# Antibody substitutions at the surface of an Ada metal-binding domain

The target is an Ada DNA repair metal-binding domain-containing protein from Bacillota, and the sequence shown may be just one domain of it. The binder is an antibody Fv.

Target: MEREEKIKAVKNKDKRYDGQFFVAVKSTKIVCCPSCSSRTPLEKNIVFFDTLEEALINGYRPCKRCKPEMI

Starting design: VH: DVQLVESGGGLVQPGGSRKLSCSASGFTFSDYAMHWVRQAPEKGLEWVAYIIRDGKVAYYADTVKGRFTISRDDPKNTLFLQMTSLRSEDTAMYYCVRWKGSLHEPPELFWGQGTTLTVSS VL: DIVMTQATSSVPVTPGESVSISCRSSKSVQDDYGTSSLYWFLQRPGQSPQLLIYRASNRYSGVPDRFSGSGSGTAFTLTISRLEAEDVGVYYCMQDWETPYTFGAGTKLELK

In silico complex, binder last:
Amino acid sequence: MEREEKIKAVKNKDKRYDGQFFVAVKSTKIVCCPSCSSRTPLEKNIVFFDTLEEALINGYRPCKRCKPEMI
Amino acid sequence: DVQLVESGGGLVQPGGSRKLSCSASGFTFSDYAMHWVRQAPEKGLEWVAYIIRDGKVAYYADTVKGRFTISRDDPKNTLFLQMTSLRSEDTAMYYCVRWKGSLHEPPELFWGQGTTLTVSS
Amino acid sequence: DIVMTQATSSVPVTPGESVSISCRSSKSVQDDYGTSSLYWFLQRPGQSPQLLIYRASNRYSGVPDRFSGSGSGTAFTLTISRLEAEDVGVYYCMQDWETPYTFGAGTKLELK
Repeated sequence: MEREEKIKAVKNKDKRYDGQFFVAVKSTKIVCCPSCSSRTPLEKNIVFFDTLEEALINGYRPCKRCKPEMI
Repeated sequence: DVQLVESGGGLVQPGGSRKLSCSASGFTFSDYAMHWVRQAPEKGLEWVAYIIRDGKVAYYADTVKGRFTISRDDPKNTLFLQMTSLRSEDTAMYYCVRWKGSLHEPPELFWGQGTTLTVSS
Repeated sequence: DIVMTQATSSVPVTPGESVSISCRSSKSVQDDYGTSSLYWFLQRPGQSPQLLIYRASNRYSGVPDRFSGSGSGTAFTLTISRLEAEDVGVYYCMQDWETPYTFGAGTKLELK
């Protein structure tokens, strides 16, 4: 998926994409599922990862709310 | 049918080592985070560790950090718990648990039958 | 670590009565949106634990409506209305807000 499509999925909180890619927020160092009900972060602060492991290795911690490690 | 079958328990001396196994079937194993949960005799339940889906990153309870290693072999549908420096406090029934959480759906929990580890002289 | 406290270890019960089981956490398990990461399990003799209540107040699929959960933040209650003999066993609360995930010590319901 291109970045623009991933951004759309995040804005729509589309649970169909949960587990397919991960939404990391640079300012907070938190990684979420696309469907996370938290406030949508600014696009400039979003880094996408294809796997949760990549996000964790890059120093992001799992969101306590959407719990991407349990998807 | 989902099945989780633990093995590898038994009697071990303090300071010893043991590797528990959990054989999974009836689902796509690599799609799930997997957990170990233990229950000591006349004690409650204690979460031990999990390992993320399709990966190697793991998290541990403080009581086992540095002594236990959780791992997975996805091609063989097998979860492992390597235990070292065993103590009498590690005596328990060890459960393999498929534990899937979701913000939008009820959680899914499926427990194995357990395997008993006894750490005693 | 978040300590989960079930102050009562055993409650003798009679079928037909209502009973409440308390659980307290040493730290809030509630997120910024009001959801508490608190679960209730029942373990019947000789069985693996089964999930009854998730996120403090939601009944899991197949759980009778005589089971209800309430509370938020640090204080939680499981209520069983019109208790049945099959409801005996050990009840555990558990949090998955922070690792390590932790359980209460359990509250045993047993027939008087």

The site combines helical residues (K15, L52, E53, L56 and I57) with loop residues (S35 to S37, P62, K64 to K67, and E69 to I71). Binder residues carry the prefix H: for the heavy chain or L: for the light chain, and target residues carry none. Numbering is sequential along each chain and follows no antibody scheme.

All structures and binding effects described here are computed, and none is measured. Each variant is built on the running best, initially the starting design, and compared with it.

## The loop from K64 to M70 and the neighbouring surfaces

If H:W99->F and L:W97->R are introduced together, the predicted verdict for binding is severe impairment. In the starting design, H:W99 of CDR-H3 rests against M70 and L:W97 of CDR-L3 against K64. The variant has no reliable pose, so its contacts cannot be read. Lost aromatic surface or a positive charge near K64 could be responsible, and the pair is dropped.

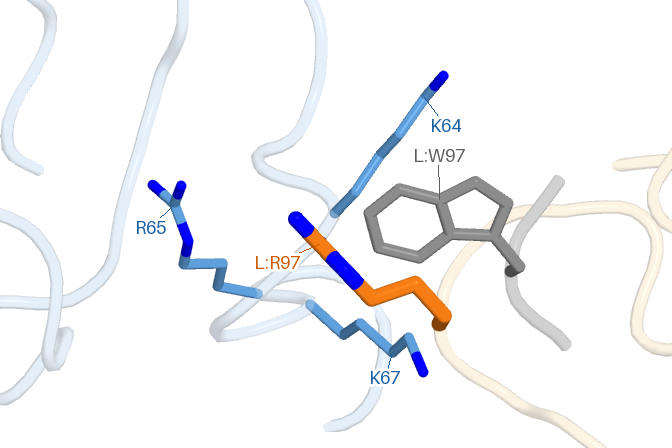
L:W97->R beside K64, R65 and K67, with the old side chain in gray, the new one in orange and target residues in blue. In every panel, a dashed line is a polar contact in that particular model; some don't hold up in repeat predictions, and the text doesn't count them.

Here H:G101->Y keeps predicted binding about steady. The CDR-H3 glycine forms a main-chain hydrogen bond with M70. Tyrosine retains it, adds a bond to the R65 backbone and lies against C66, K67 and M70. Losses elsewhere, including the H:K56 backbone bond to E53 and the H:K100 contact with I71, may offset these additions. The substitution is not kept.

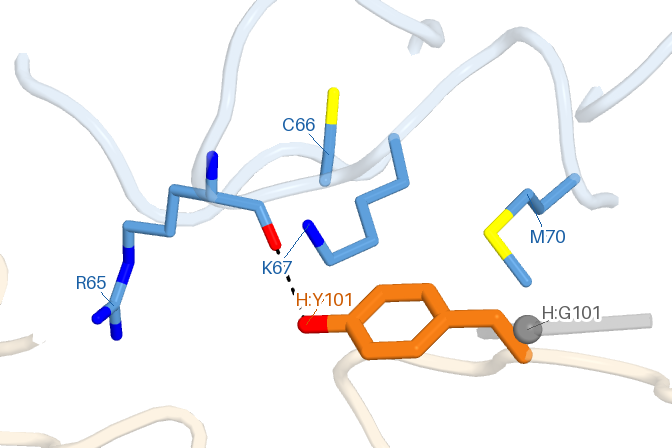
H:G101->Y with target residues R65, C66, K67 and M70.

Predicted affinity after H:I52->P stands below that of the running best. This CDR-H2 isoleucine covers L52, E53 and L56 on the target helix, while the proline variant cannot be placed with confidence. Proline has less reach and restricts the backbone, either of which could disturb the fit. Isoleucine stays.

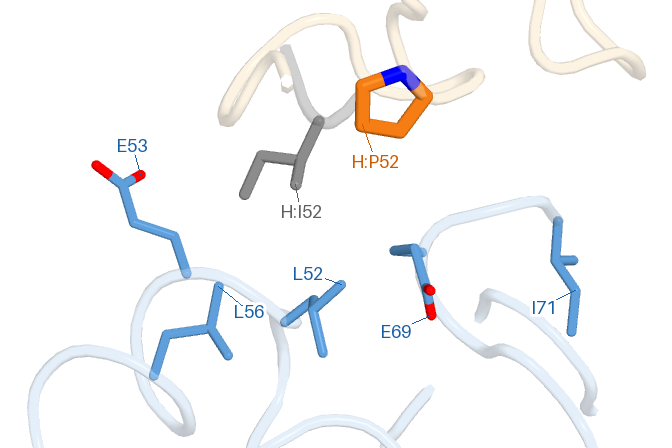
H:I52->P with target residues L52, E53, L56, E69 and I71.

For H:L103->E, the computed consequence for complex formation is little difference. The CDR-H3 leucine touches C36, R65 and C66. Glutamate gives up C36 but hydrogen-bonds to the side chain and backbone of S37 and forms a salt bridge with R65. The cost of stripping water from a carboxylate may cancel these gains, and the running best is unchanged.

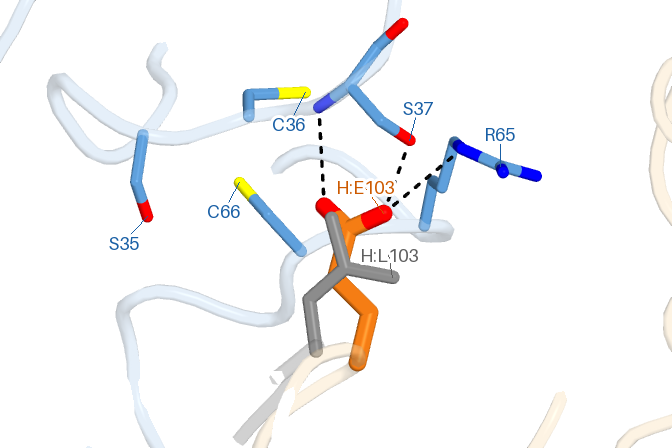
H:L103->E with target residues S35, C36, S37, R65 and C66.

With L:D96->L, binding to the target holds roughly steady, per model. Both residues at this CDR-L3 position touch K67 and make a backbone hydrogen bond to it, and leucine also reaches M70. Meanwhile, H:I52 trades E53 for E69, and H:K56 loses its bond to E53, possibly offsetting the new nonpolar contact. The substitution is not adopted.

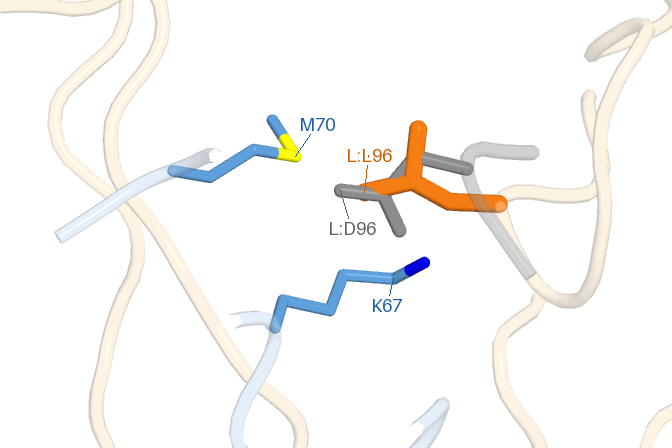
L:D96->L with target residues K67 and M70.

## The helix around L56 and the contacts at M70

If H:K56->N, H:V57->Y and H:G101->Y are combined, the predicted verdict is improvement. In CDR-H2, H:N56 preserves the backbone bond to E53, and H:Y57 lies on L56, whereas valine touches both E53 and L56. H:Y101 again bonds to the R65 backbone and spreads over the loop through M70, and H:I52 gains E69.

Since H:G101->Y alone is neutral, the benefit probably requires one or both CDR-H2 substitutions, perhaps by letting the helix and loop contacts coexist. All three enter the running best.

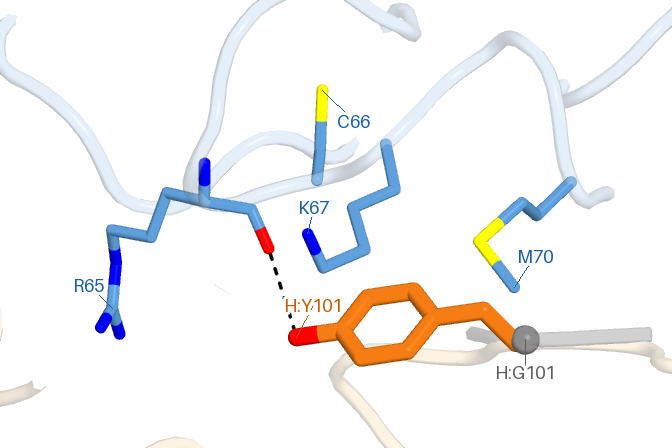
H:G101->Y in the triple variant, with target residues R65, C66, K67 and M70.

Here H:W99->F, on its own, lowers predicted binding. Phenylalanine still touches M70 and H:I52 picks up L52, but H:N56 loses its bond to E53. The larger tryptophan ring may fill the space beside methionine better or support the surrounding loops. Tryptophan is retained.

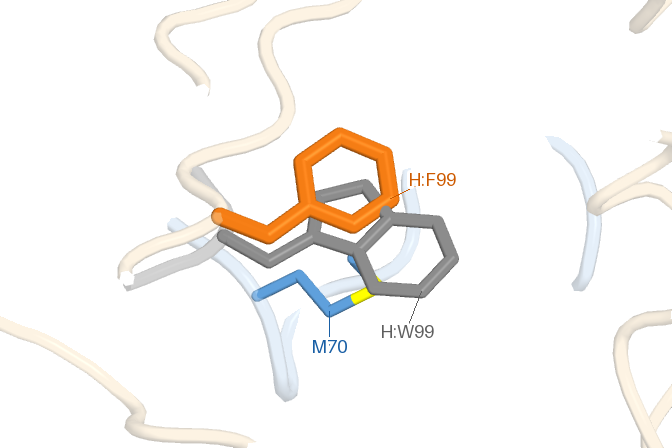
H:W99->F with target residue M70.

## The serine loop, R65 and E69

Modelled affinity after H:I52->S, H:H104->D and L:Y33->K stands far below that of the running best. H:S52 makes no stable contact, whereas isoleucine touches E53 and E69. In CDR-H3, H:D104 forms a salt bridge with K15 but gives up the histidine's packing on K15 and S35 and its hydrogen bonds to S35. In CDR-L1, L:K33 loses the tyrosine's contact with S38 and places a positive charge against R65.

The H:N56 bond to E53 and the main-chain bond between H:Y101 and M70 also disappear. Any of the three substitutions could contribute, and none is kept.

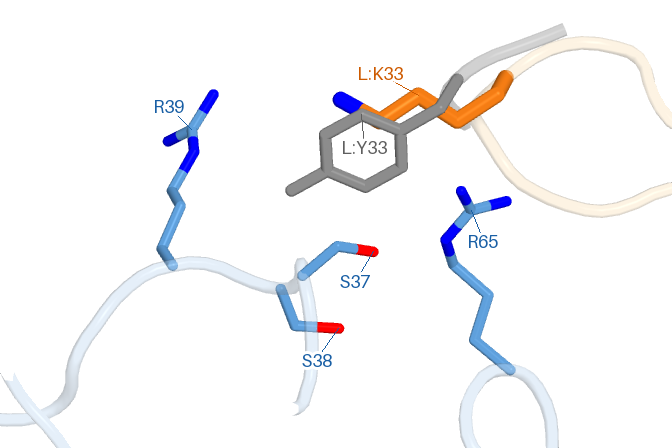
L:Y33->K with target residues S37, S38, R39 and R65.

For H:L103->E with H:H104->Y, the computed consequence for complex formation is a gain. H:E103 again exchanges the leucine's C36 contact for hydrogen bonds to S37, staying against R65 and C66, this time without a salt bridge. H:Y104 keeps the histidine's packing on K15 and S35 and the bond to the S35 backbone, but not the bond to its side chain. L:Y33 gains contact with S37.

The earlier neutral result for glutamate suggests a role for the larger ring, the pairing or the changed background. Both substitutions are carried forward.

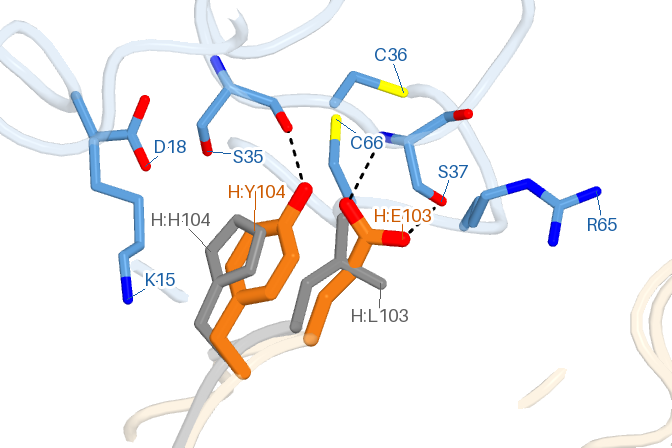
H:L103->E and H:H104->Y with target residues including K15, S35, S37, R65 and C66.

With H:Y50->P, binding to the target drops sharply, per model. The CDR-H2 tyrosine rests on E69, whereas proline has no lasting contact and the binder shifts position. H:A33 now meets M70 and H:R53 engages I71, but H:I52 and H:N56 both lose their hold on E53. Proline plausibly distorts the strand leading into the loop, and the variant is discarded.

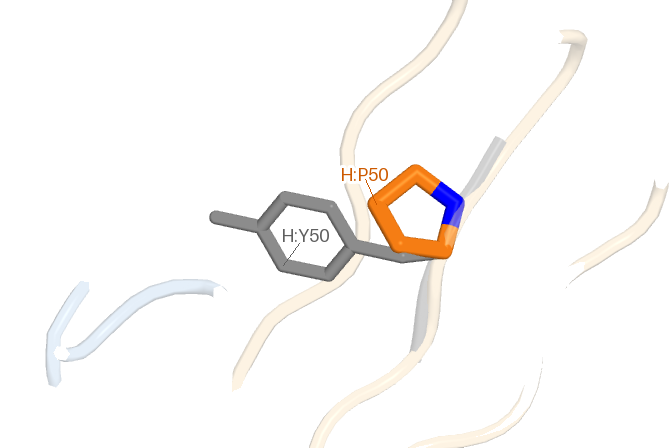
H:Y50->P with the old binder laid onto the new pose, where no target residue is close enough to be drawn.

## The light chain at R65, K67 and E69

If L:D96->L is introduced into the current running best, the predicted verdict is improvement. As before, leucine keeps the aspartate's K67 contacts and adds M70, a suitable partner for a nonpolar side chain. This time the E53 contacts suffer no loss, and L:W97 gains a backbone hydrogen bond to K67. The contrast with the earlier neutral result suggests that the benefit depends on the heavy-chain substitutions now present. Leucine joins the running best.

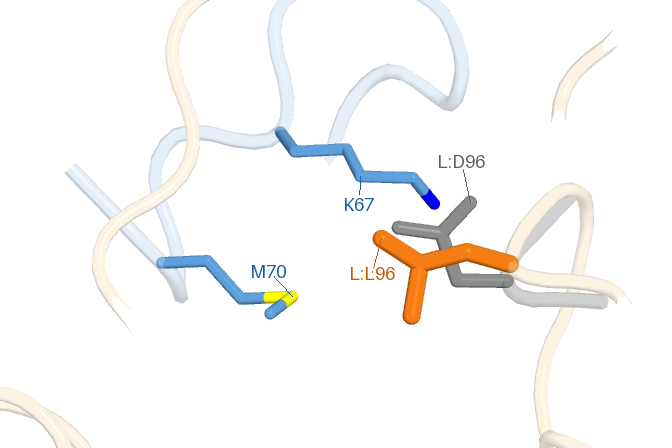
L:D96->L in the updated background, with target residues K67 and M70.

Here the combination of H:Y50->I, L:Y33->E and L:T99->I raises predicted binding. H:I50 maintains contact with E69, so an aromatic ring does not appear essential there. L:E33 replaces the tyrosine's packing on S37 and R65, and its bond to the S37 backbone, with a salt bridge to R65. In CDR-L3, L:I99 reaches E69, where threonine has no stable contact, and H:Y59 gains P62.

An acid beside R65 is consistent with the poor result for the variant carrying lysine there, although neither variant isolates that position. All three substitutions are carried forward.

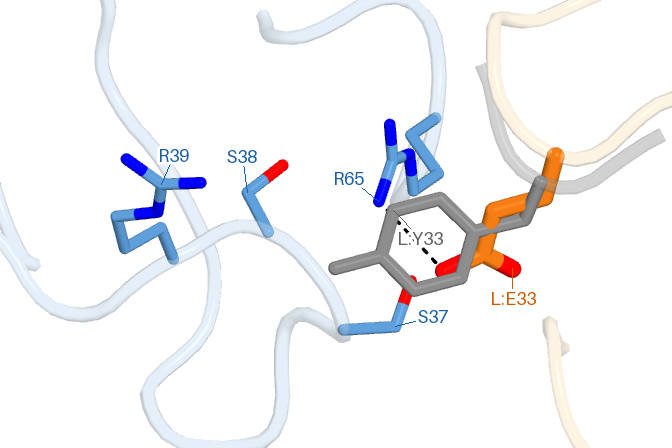
L:Y33->E with target residues S37, S38, R39 and R65.

## Side-chain size in CDR-H2, CDR-L3 and CDR-H3

Predicted affinity after H:I52->F, H:R53->A and H:Y57->I stands far below that of the running best. H:F52 keeps L52, L56 and E69 but loses E53. H:A53 gives up only a marginal contact with I71, and H:I57 touches E53 and L56 in place of L56 and I57. The H:I50 contact with E69, the H:Y59 contact with P62 and the H:N56 bond to E53 all vanish. This spread of losses suggests that the reshaped CDR-H2 sits poorly on the target, and the set is rejected.

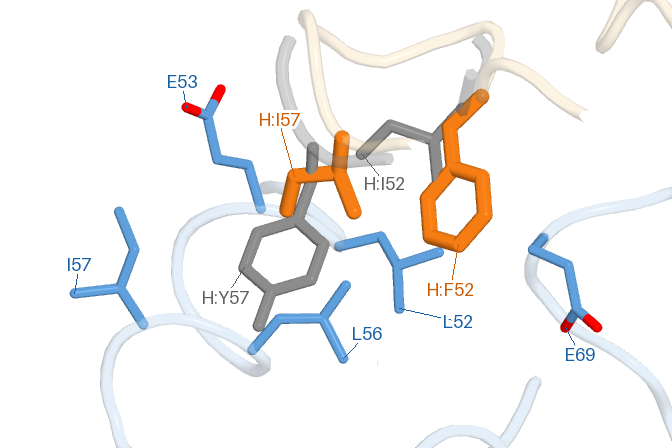
H:I52->F and H:Y57->I with target residues L52, E53, L56, I57 and E69.

For H:Y57->G with L:L96->D, the computed consequence for complex formation is a large loss. Glycine removes the ring covering L56 and I57 and only grazes E53. Aspartate keeps the K67 contacts but no longer reaches M70. H:I52 also loses L56, and H:Y104 loses K15. Uncovering two nonpolar patches is a likely cause, though their shares cannot be separated. Neither substitution is kept.

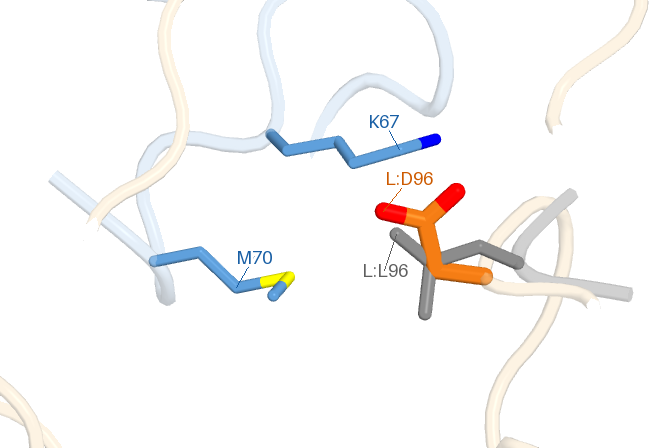
L:L96->D with target residues K67 and M70.

With H:Y101->V and H:E103->F, binding to the target drops, per model. Valine retains the main-chain bond and packing with M70, but loses C66, K67 and the bond to the R65 backbone. Phenylalanine touches S37 and R65, yet loses C66 and cannot reproduce the glutamate's hydrogen bonds to S37. New contacts from H:K100 to I71 and from L:Y101 to K67 apparently do not compensate, and the running best stands.

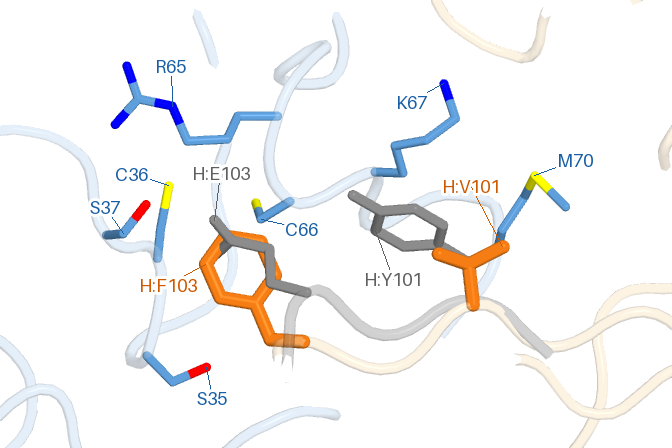
H:Y101->V and H:E103->F with target residues including S37, R65, C66, K67 and M70.

## The assembled interface

The overall best design carries H:Y50->I, H:K56->N, H:V57->Y, H:G101->Y, H:L103->E, H:H104->Y, L:Y33->E, L:D96->L and L:T99->I. It is predicted to bind far better than the starting design, with a confidently modelled interface.

Final design: VH: DVQLVESGGGLVQPGGSRKLSCSASGFTFSDYAMHWVRQAPEKGLEWVAIIIRDGNYAYYADTVKGRFTISRDDPKNTLFLQMTSLRSEDTAMYYCVRWKYSEYEPPELFWGQGTTLTVSS VL: DIVMTQATSSVPVTPGESVSISCRSSKSVQDDEGTSSLYWFLQRPGQSPQLLIYRASNRYSGVPDRFSGSGSGTAFTLTISRLEAEDVGVYYCMQLWEIPYTFGAGTKLELK

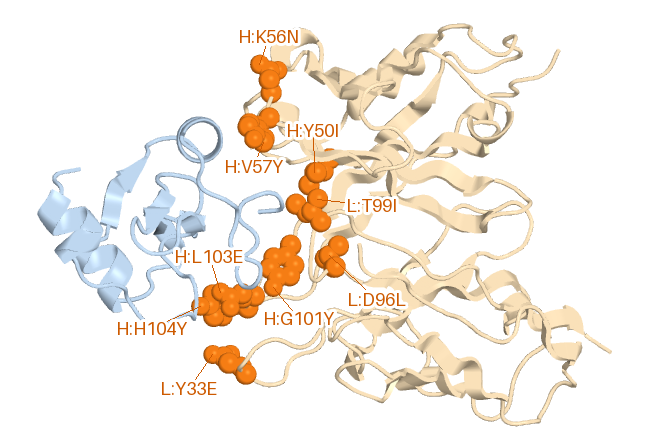
The whole final complex, with the target in pale blue, the binder in pale orange and the side chains that differ from the start as orange spheres.

## What the predictions favor against this target

The predictions favor large nonpolar or aromatic side chains around M70. Tryptophan at H:99 and leucine at L:96 have support from single substitutions, the latter only after heavy-chain changes. Tyrosine at H:101 spans R65 to M70 but is neutral alone. On the helix, the favored arrangement has isoleucine at H:52, tyrosine at H:57 over L56 and I57, and a backbone bond from H:N56 to E53. Isoleucines at H:50 and L:99 flank E69.

The polar surfaces appear to suit glutamate at H:103 for hydrogen bonding to S37, tyrosine at H:104 against K15 and S35, and glutamate at L:33 opposite R65, though these gains come only from combined substitutions. Salt bridges from L:D32 to R65, L:E98 to K64 and H:E105 to K15 complete the pattern but are not tested.

The predictions argue against proline at H:50 or H:52 and against phenylalanine at H:99. Less directly, they disfavor positive charge beside K64 or R65 and smaller side chains at H:57 or H:101. Added contacts do not guarantee a predicted gain, and they seem most useful when the hold on the helix around E53 survives.